Designing a minibinder against an archaeal FAS1 domain

The target is a FAS1 domain-containing protein from Candidatus Lokiarchaeota.

Target sequence: MDKIIEILKQDTNLYTFVQMLKLTGVFEELSGKGPITIFVPNNDAFGKIPSEKLTEIMGDTKFMRDVIHYHIVPGEHDSKILSLEKNLTTLLGPDLEIKSDEDLIINKAKVIIADIFTSNGIIHIIDRVIKPPEILAAT

Starting binder: EEEEEEEEEERRRRREEIFKEAKELLKEIKGYESATDPRIRELVKEFERDLTKFYKSGENPDLLEMMLIQLKVLLKLVKKAERERR

Predicted structure:
């Protein structure tokens, strides 16, 4: 079974996020980590971001790393487990809020493909980029 | 009909502009000694290959703009690394 990194690299619909991982050095960090759960925005998710906010996210590698870490949670959280949880603490520190009515929603992002299992964690593909709390973005 | 034709022409021009700018950024990045770092060299190689691939495919218009932004970030990184080497 491949690692998270190997699976992410194979899907060109995840290109933008993978390149963010590489630009920031997190790509190398994820090879040795586990188990983790990562919420990966697809390319269309980045397309929904207004240009100004996109520039803000991408314009600073430190902020880009913070955004990436806000998408990563320690442990294996499959969709069944997520449906029972209200909050999850991220690698960045602040929690993600989980809503599980008809759809599985992480903050404002809908999980569109769940439960991609890997040797070192779980991938869930989401339809929006999850922006860290504004206080952290200012620092 | 005329409005639709103008939108298509503008989209094509924008895509060409992005492609040309991205190629110029890649050329500029390669001119820095800090860009000889193996990790940076591999990223540049990947962006070059993928830029051409995504330009020809035409399937995701926002992807080229995203790549352009990421290349600007990469240029900033190599410039900073170059200054710190001195």
């Amino acid at each position: 079974m491949d690692k998270i990194i190997e699976i992410l690299k194979q899907d060109t619909n995840l290109y933008t996020f993978v390149q963010m991982l590489k630009l920031t050095g997190v790509f190398e960090e994820l090879s040795g980590k586990g188990p983790i759960t990562i919420f990966v925005p697809n390319n269309d998710a980045f397309g929904k971001i207004p240009s100004e906010k996109l520039t803000e996210i991408m314009g600073d590698t430190k902020f880009m790393r913070d955004v990436i870490h806000y998408h990563i949670v320690p442990g294996e959280h499959d969709s069944k487990i997520l449906s029972l949880e209200k909050n999850l603490t991220t690698l960045l520190g602040p929690d993600l809020e989980i809503k599980s009515d008809e759809d599985l929603i992480i903050n404002k992002a809908k999980v569109i493909i769940a439960d991609i299992f890997t040797s070192n964690g779980i991938i869930h593909i989401i339809d929006r980029v999850i922006k860290p709390p504004e206080i952290l973005a200012a620092t | 009909e005329e409005e639709e034709e103008e939108e298509e022409e503008e989209r094509r021009r924008r895509r060409e502009e992005i492609f040309k700018e991205a190629k110029e950024l890649l050329k500029e990045i390669k001119g820095y000694e800090s860009a000889t770092d193996p990790r940076i060299r591999e990223l540049v190689k990947e962006f070059e290959r993928d830029l051409t691939k995504f330009y020809k495919s035409g399937e995701n218009p926002d992807l080229l703009e995203m790549m352009l932004i990421q290349l600007k970030v990469l240029l900033k990184l190599v410039k900073k690394a170059e200054r710190e080497r001195r």

Nothing here is measured in a lab: the structures are predicted, and each effect is judged by a computed score for the interface.

What happens when the starting binder, our first baseline, takes Glu46→Arg/Asp50→Phe/Leu63→Glu/Met66→Phe? The variant ranks far lower, and the model cannot place it reliably. In the baseline, Glu46 forms a salt bridge with target Lys22, Asp50 hydrogen-bonds to target Tyr15, Leu63 rests against that same ring, and Met66 meets target Thr16, Phe46 and Leu54. Charge repulsion and a missing hydrogen bond are plausible costs, but no single change can be blamed.

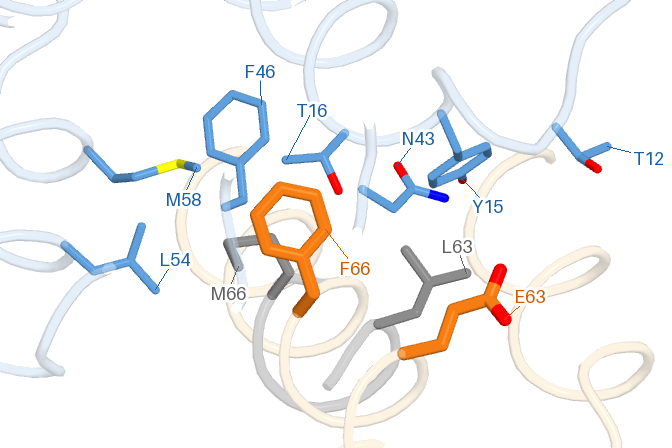
Met66→Phe and Leu63→Glu are overlaid on the earlier pose near target Tyr15 and Phe46, with old side chains gray, new ones orange and target residues blue. These views use one predicted model apiece and draw its polar contacts as dashes; the text goes by what most predictions agree on, which may be fewer bonds.

How does Val73→Ser/Leu74→Tyr, on the binder's third helix, compare? It underperforms in silico. Ser73 still touches target Met58, and Tyr74 keeps the leucine's contact with target Leu23 while adding a hydrogen bond to target Gln19. Other contacts shift both ways, with binder Ile69 leaving target Met58 and binder Gln70 leaving target Leu23. The new bond may not repay that lost hydrophobic packing.

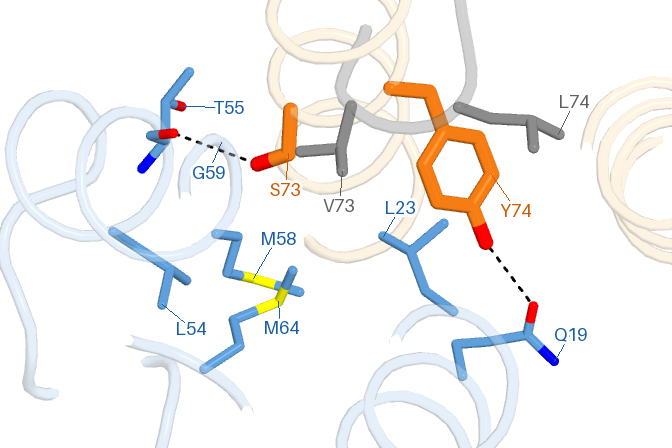
Val73→Ser and Leu74→Tyr appear with target Gln19, Leu23 and Met58.

What does Lys76→Ile do by itself? The predicted effect is strongly negative. The binder's lysine hydrogen-bonds to the backbone of target Gly59, whereas isoleucine only grazes target Thr55 and Gly59. Binder Arg39 also loses its bond to the backbone of target Lys22. This edge of the site may suit a slender, flexible side chain better than a branched hydrophobic one.

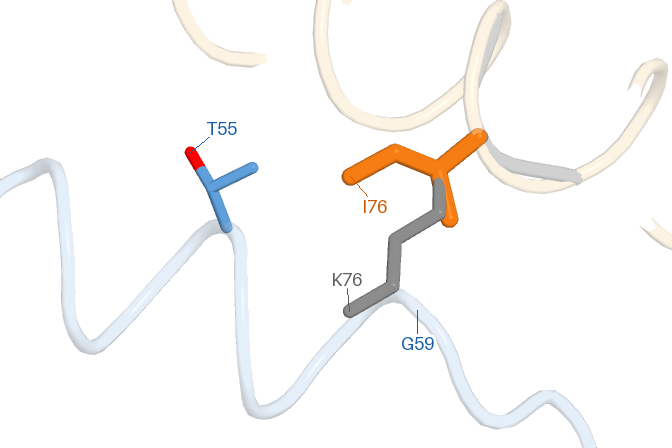
Lys76→Ile is shown near target Thr55 and Gly59, with the old binder overlaid on the new pose.

Where does Arg39→Gln/Gln70→Arg land? It is far inferior by the score, with no dependable bound arrangement. Baseline Arg39 bonds to the backbone of target Lys22, while Gln70 bonds to the backbone of target Thr16 and lies against target Leu23 and Met58. A long, charged arginine probably fits poorly among those hydrophobic neighbors, though this pair cannot separate the two changes.

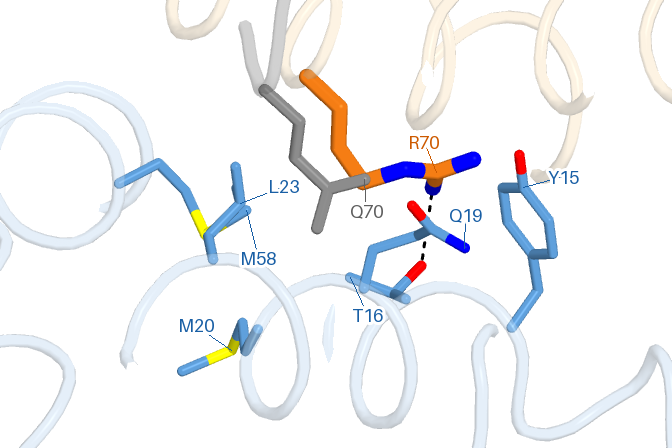
Gln70→Arg is drawn among target Thr16, Leu23 and Met58.

What comes of Glu1→Ser/Glu4→Asp/Ser57→Lys/Val73→Gly? This variant ranks higher and becomes the baseline, with all four changes carried forward. Binder positions 1, 4 and 57 have no lasting contact with the target before or after. Val73 leans on target Met58, while Gly73 only brushes target Thr55, Met58 and Gly59. Although some packing is lost elsewhere, binder Arg39, Phe47 and Gln70 gain contacts with target Leu23, Tyr15 and Thr16, respectively. Removing the valine side chain may let the helices settle differently, but the distant changes could also contribute.

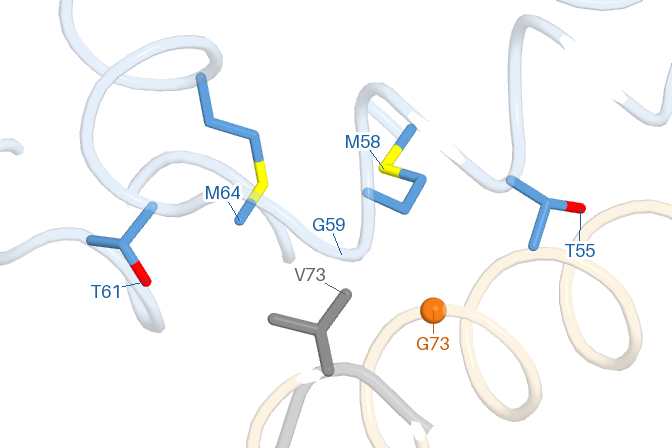
Val73→Gly is seen beside target Thr55, Met58 and Gly59.

How does this baseline respond to Arg39→Lys/Phe54→Tyr/Gln70→Ser/Lys72→Ile? The set is predicted to diminish binding sharply. Lys39 gives up the arginine's contact with target Leu23, and Tyr54 keeps target Thr12 but loses Tyr15. Ser70 touches target Gln19 in place of Thr16 and Met58, while Ile72 firms up a faint contact with target Thr55. Binder Asp50 also loses its hydrogen bond to target Tyr15, so a looser hold around that ring and its neighbor is a reasonable explanation.

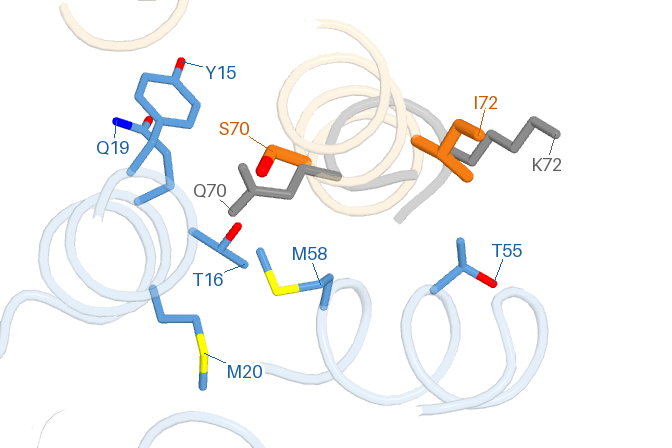
Gln70→Ser and Lys72→Ile appear with target Thr16, Gln19, Thr55 and Met58.

What about Glu46→Tyr/Leu63→Gly? It ranks far below the baseline, and its placement on the target is uncertain. Tyrosine cannot reproduce the salt bridge from binder Glu46 to target Lys22, and glycine has no side chain to replace Leu63 against target Tyr15. Either loss, or both, could account for the drop.

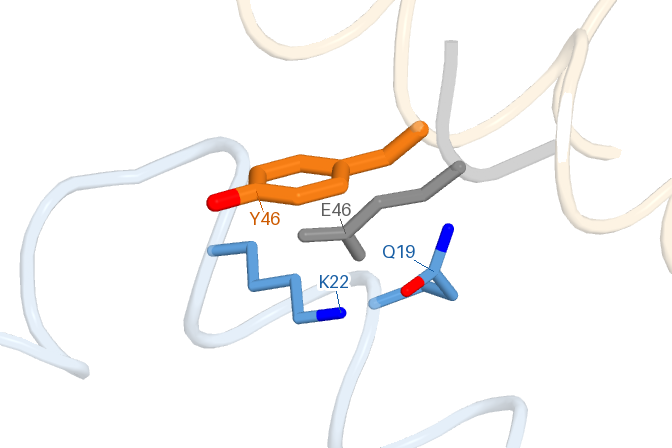
Glu46→Tyr is shown with target Gln19 and Lys22.

Does Phe47→Ser/Met66→Phe/Lys72→Leu/Leu77→Ile move the ranking? It ranks about level, so the baseline stays. Ser47 retains only a trace of the phenylalanine's contact with target Tyr15 and Gln19. Phe66 stays against target Phe46, trading target Leu54 for Asn43 and Gly47. Leu72, like the lysine, hardly reaches target Thr55, and Ile77 keeps target Leu23 and Gly59 but drops Asp60. Binder Asp50 and Gln70 lose their hydrogen bonds too, and the contacts do not explain why all this costs so little.

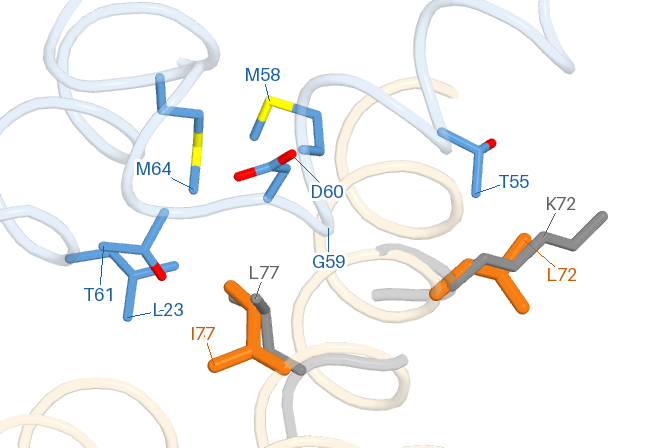
Leu77→Ile and Lys72→Leu are drawn near target Leu23, Thr55 and Gly59.

How does Met66→Asn/Lys72→Ser/Gly73→Asn/Leu77→His fare? It underperforms heavily in silico. Asn66 hydrogen-bonds to target Thr16 but abandons target Phe46 and Leu54. Asn73 reaches beyond the glycine to bond with target Thr61 and the backbone of target Met58. Ser72 loses a light touch on target Thr55, and His77 holds none of the leucine's contacts with target Leu23, Gly59 and Asp60. Extra hydrogen bonds need not help, perhaps because polar groups must shed water to form them.

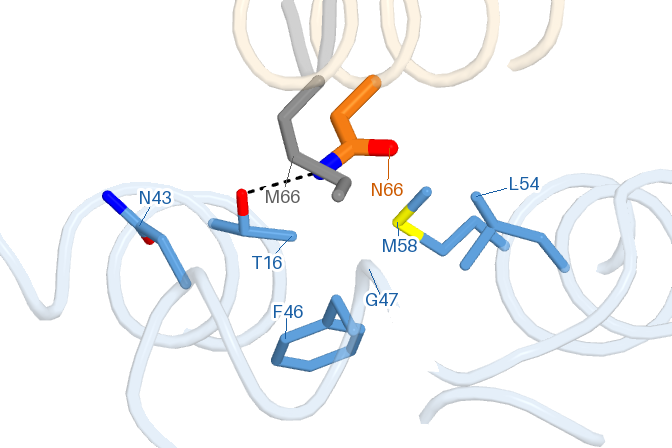
Met66→Asn appears among target Thr16, Phe46, Leu54 and Met58.

What follows from two arginines, Met66→Arg/Lys76→Arg? The predicted effect is large and negative. Arg66 bonds to the backbone of target Asn43 and still meets target Phe46, but loses target Leu54. Arg76 skims target Thr55, Glu56 and Gly59 just as the baseline lysine does, and binder Phe47 parts from target Tyr15. A charge beside a hydrophobic patch is a likely cost at position 66, though the change at 76 cannot be cleared.

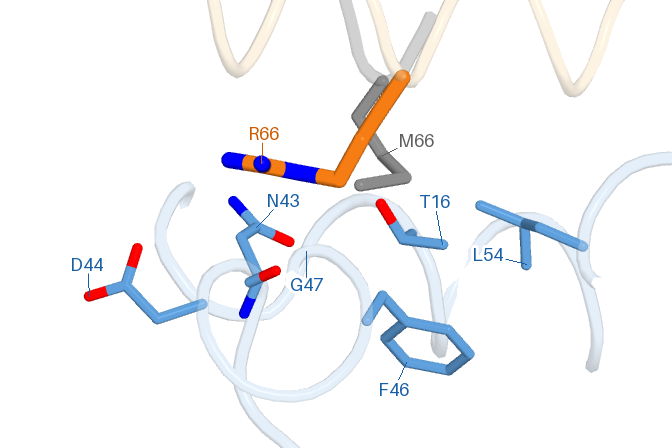
Met66→Arg is seen with target Asn43, Phe46 and Leu54.

And Gln70→Arg on its own? It ranks far lower, and the model finds no trustworthy way to seat it. This time the change is isolated, so it is enough to cause the drop. The baseline glutamine fits between target Thr16 and Met58 and bonds to the former's backbone. That space probably cannot accommodate arginine's length and charge.

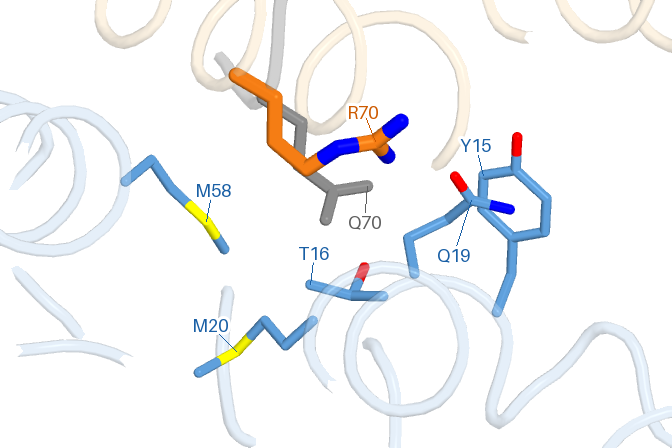
Gln70→Arg is shown near target Tyr15, Thr16, Gln19 and Met58.

What does Gln70→Ile do at the same spot? It is predicted to boost binding and joins the baseline. Isoleucine gives up the backbone hydrogen bond but keeps contact with target Thr16 and Met58 and adds target Tyr15 and Gln19. Among other shifts, binder Arg39 now bonds to the backbone of target Leu23, and binder Lys76 settles against target Gly59. Filling this space with a compact hydrophobic group appears to matter more than the glutamine's bond.

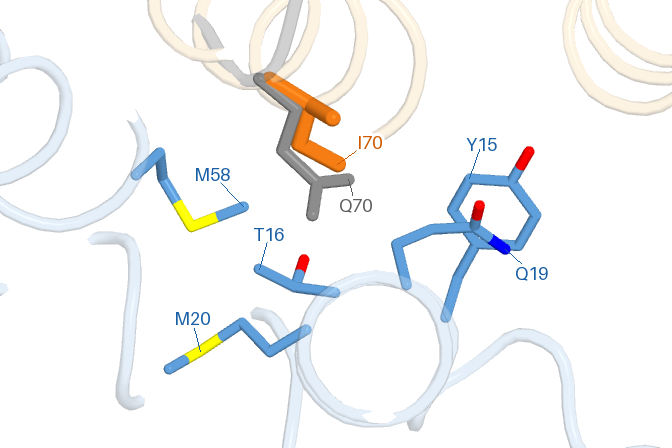
Gln70→Ile is shown near target Tyr15, Thr16, Gln19 and Met58.

Where does Asp62→Leu/Leu77→Ile leave the design? The variant is superior by the score, and both changes enter the baseline. Binder Asp62 has no consistent partner, whereas Leu62 lies against target Asn43 and Asp44. Ile77 keeps target Gly59 and lets go of target Asp60. Leucine may help by extending the interface and removing a negative charge near target Asp44, but its share of the gain is not isolated.

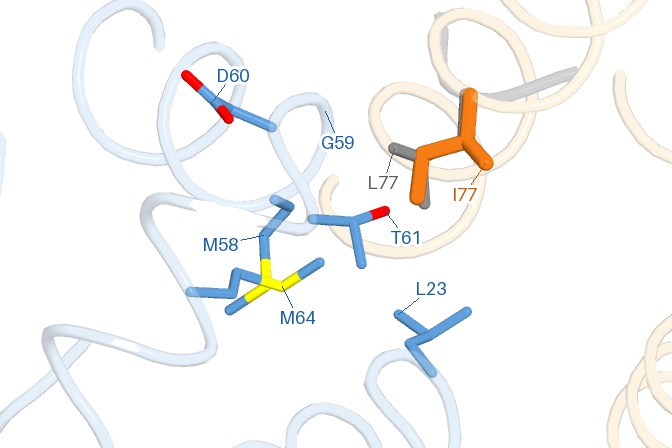
Leu77→Ile is drawn beside target Gly59, Asp60 and Thr61.

How does Met66→Gln compare? The predicted effect is roughly neutral, and methionine stays. Glutamine loses contact with target Phe46 and Leu54 but hydrogen-bonds to target Thr16 and the backbone of target Asn43, while binder Ile70 slips off target Tyr15. An uncharged side chain of similar length can apparently trade packing for polar bonds here.

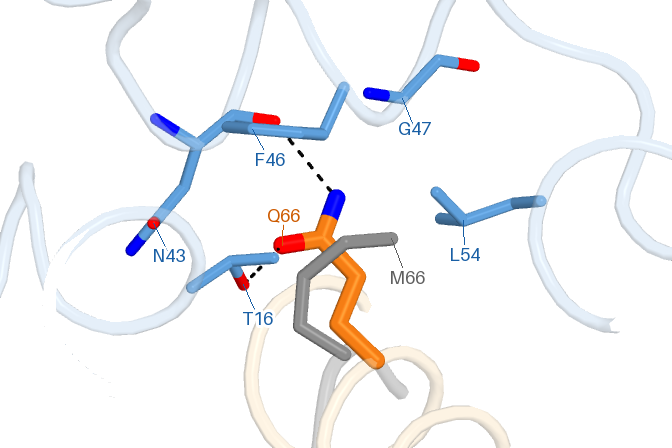
Met66→Gln appears with target Thr16, Asn43, Phe46 and Leu54.

What is the effect of Glu46→Ile/Phe47→Met/Ile70→Leu/Leu74→Glu? The variant is far inferior by the score, and no convincing complex emerges. It removes the salt bridge to target Lys22, replaces the ring against target Gln19, reshapes the side chain facing target Tyr15 and Thr16, and puts a charge where leucine lightly touches target Leu23 and Met58. Every variant that replaces binder Glu46 falls steeply, which suggests the salt bridge matters, although none changes it alone.

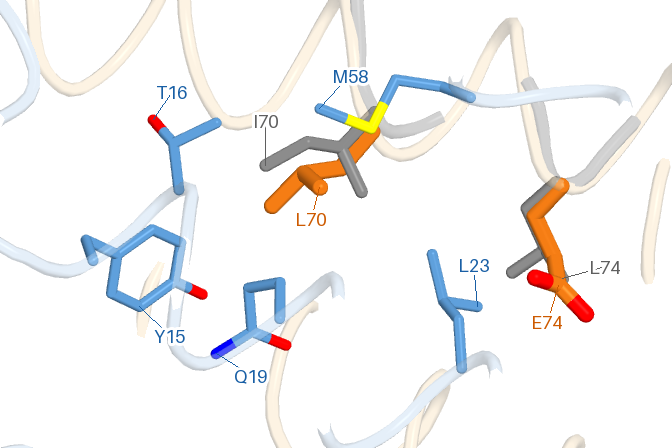
Ile70→Leu and Leu74→Glu are overlaid on the earlier pose near target Tyr15, Leu23 and Met58.

Does Arg39→Lys/Met67→Val make a difference? It performs about the same in silico and is not kept. Lys39 loses the arginine's hydrogen bonds to the backbone of target Lys22 and Leu23, while Val67 touches target Tyr15 as methionine does. Those backbone bonds look dispensable, unless the valine is offsetting their loss.

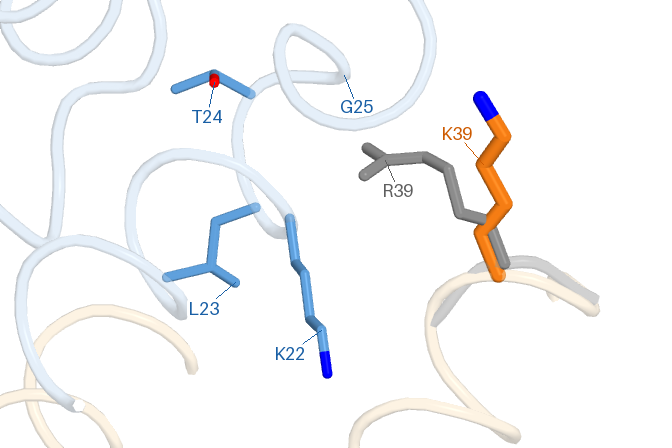
Arg39→Lys is seen beside target Lys22 and Leu23.

What, then, does Met67→Val do alone? It ranks level with the baseline, which stays as it is. Valine preserves the contact with target Tyr15. Binder Met66 and Lys72 pick up target Thr16 and Thr55, respectively, and binder Phe54 loses target Thr12. Since valine shows no gain by itself, the lysine in the previous variant probably costs little.

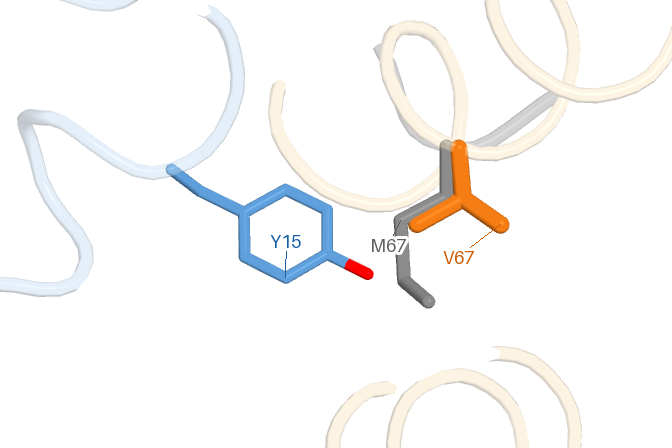
Met67→Val is drawn with target Tyr15.

The best design overall carries Glu1→Ser/Glu4→Asp/Ser57→Lys/Asp62→Leu/Gln70→Ile/Val73→Gly/Leu77→Ile. It ranks far higher than the start, and its interface is predicted with confidence.

Final binder: SEEDEEEEEERRRRREEIFKEAKELLKEIKGYESATDPRIRELVKEFERDLTKFYKKGENPLLLEMMLIILKGLLKIVKKAERERR

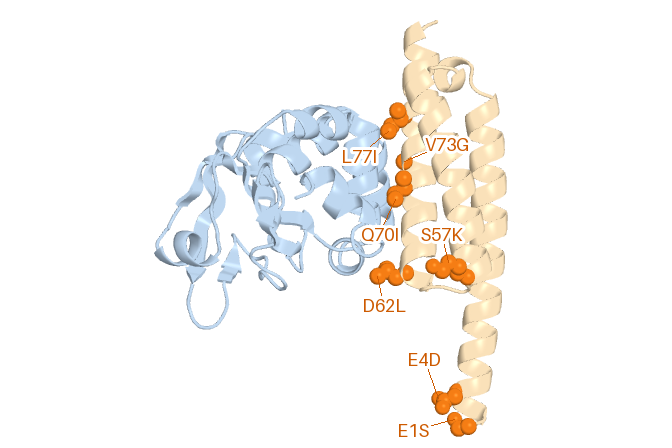
The whole final complex has the target in pale blue and the binder in pale orange, with side chains that differ from the start as orange spheres.

Against this target, the predictions favor two binder helices that surround target Tyr15, using Asp50 for a hydrogen bond and Phe54, Leu63, Met67 and Ile70 for hydrophobic packing. Isoleucine at 70 is the only gain traced to a single change. They also favor keeping acidic Glu46 opposite target Lys22, Leu43 against target Lys22 and Leu23, Ile69 against target Leu54, and Lys76 near target Gly59. Leucine at 62, glycine at 73 and isoleucine at 77 belong to favored combinations.

Some binder positions allow a choice. Position 66 accepts a fairly large, uncharged side chain such as methionine or glutamine, 67 takes methionine or valine, and 39 appears to take arginine or lysine. The predictions argue most directly against arginine at 70 and isoleucine at 76. With less certainty, because the changes come in groups, they disfavor replacing Glu46 or Leu63, putting a charge at 66 or 74, and adding hydrogen bonds at the price of widespread packing losses.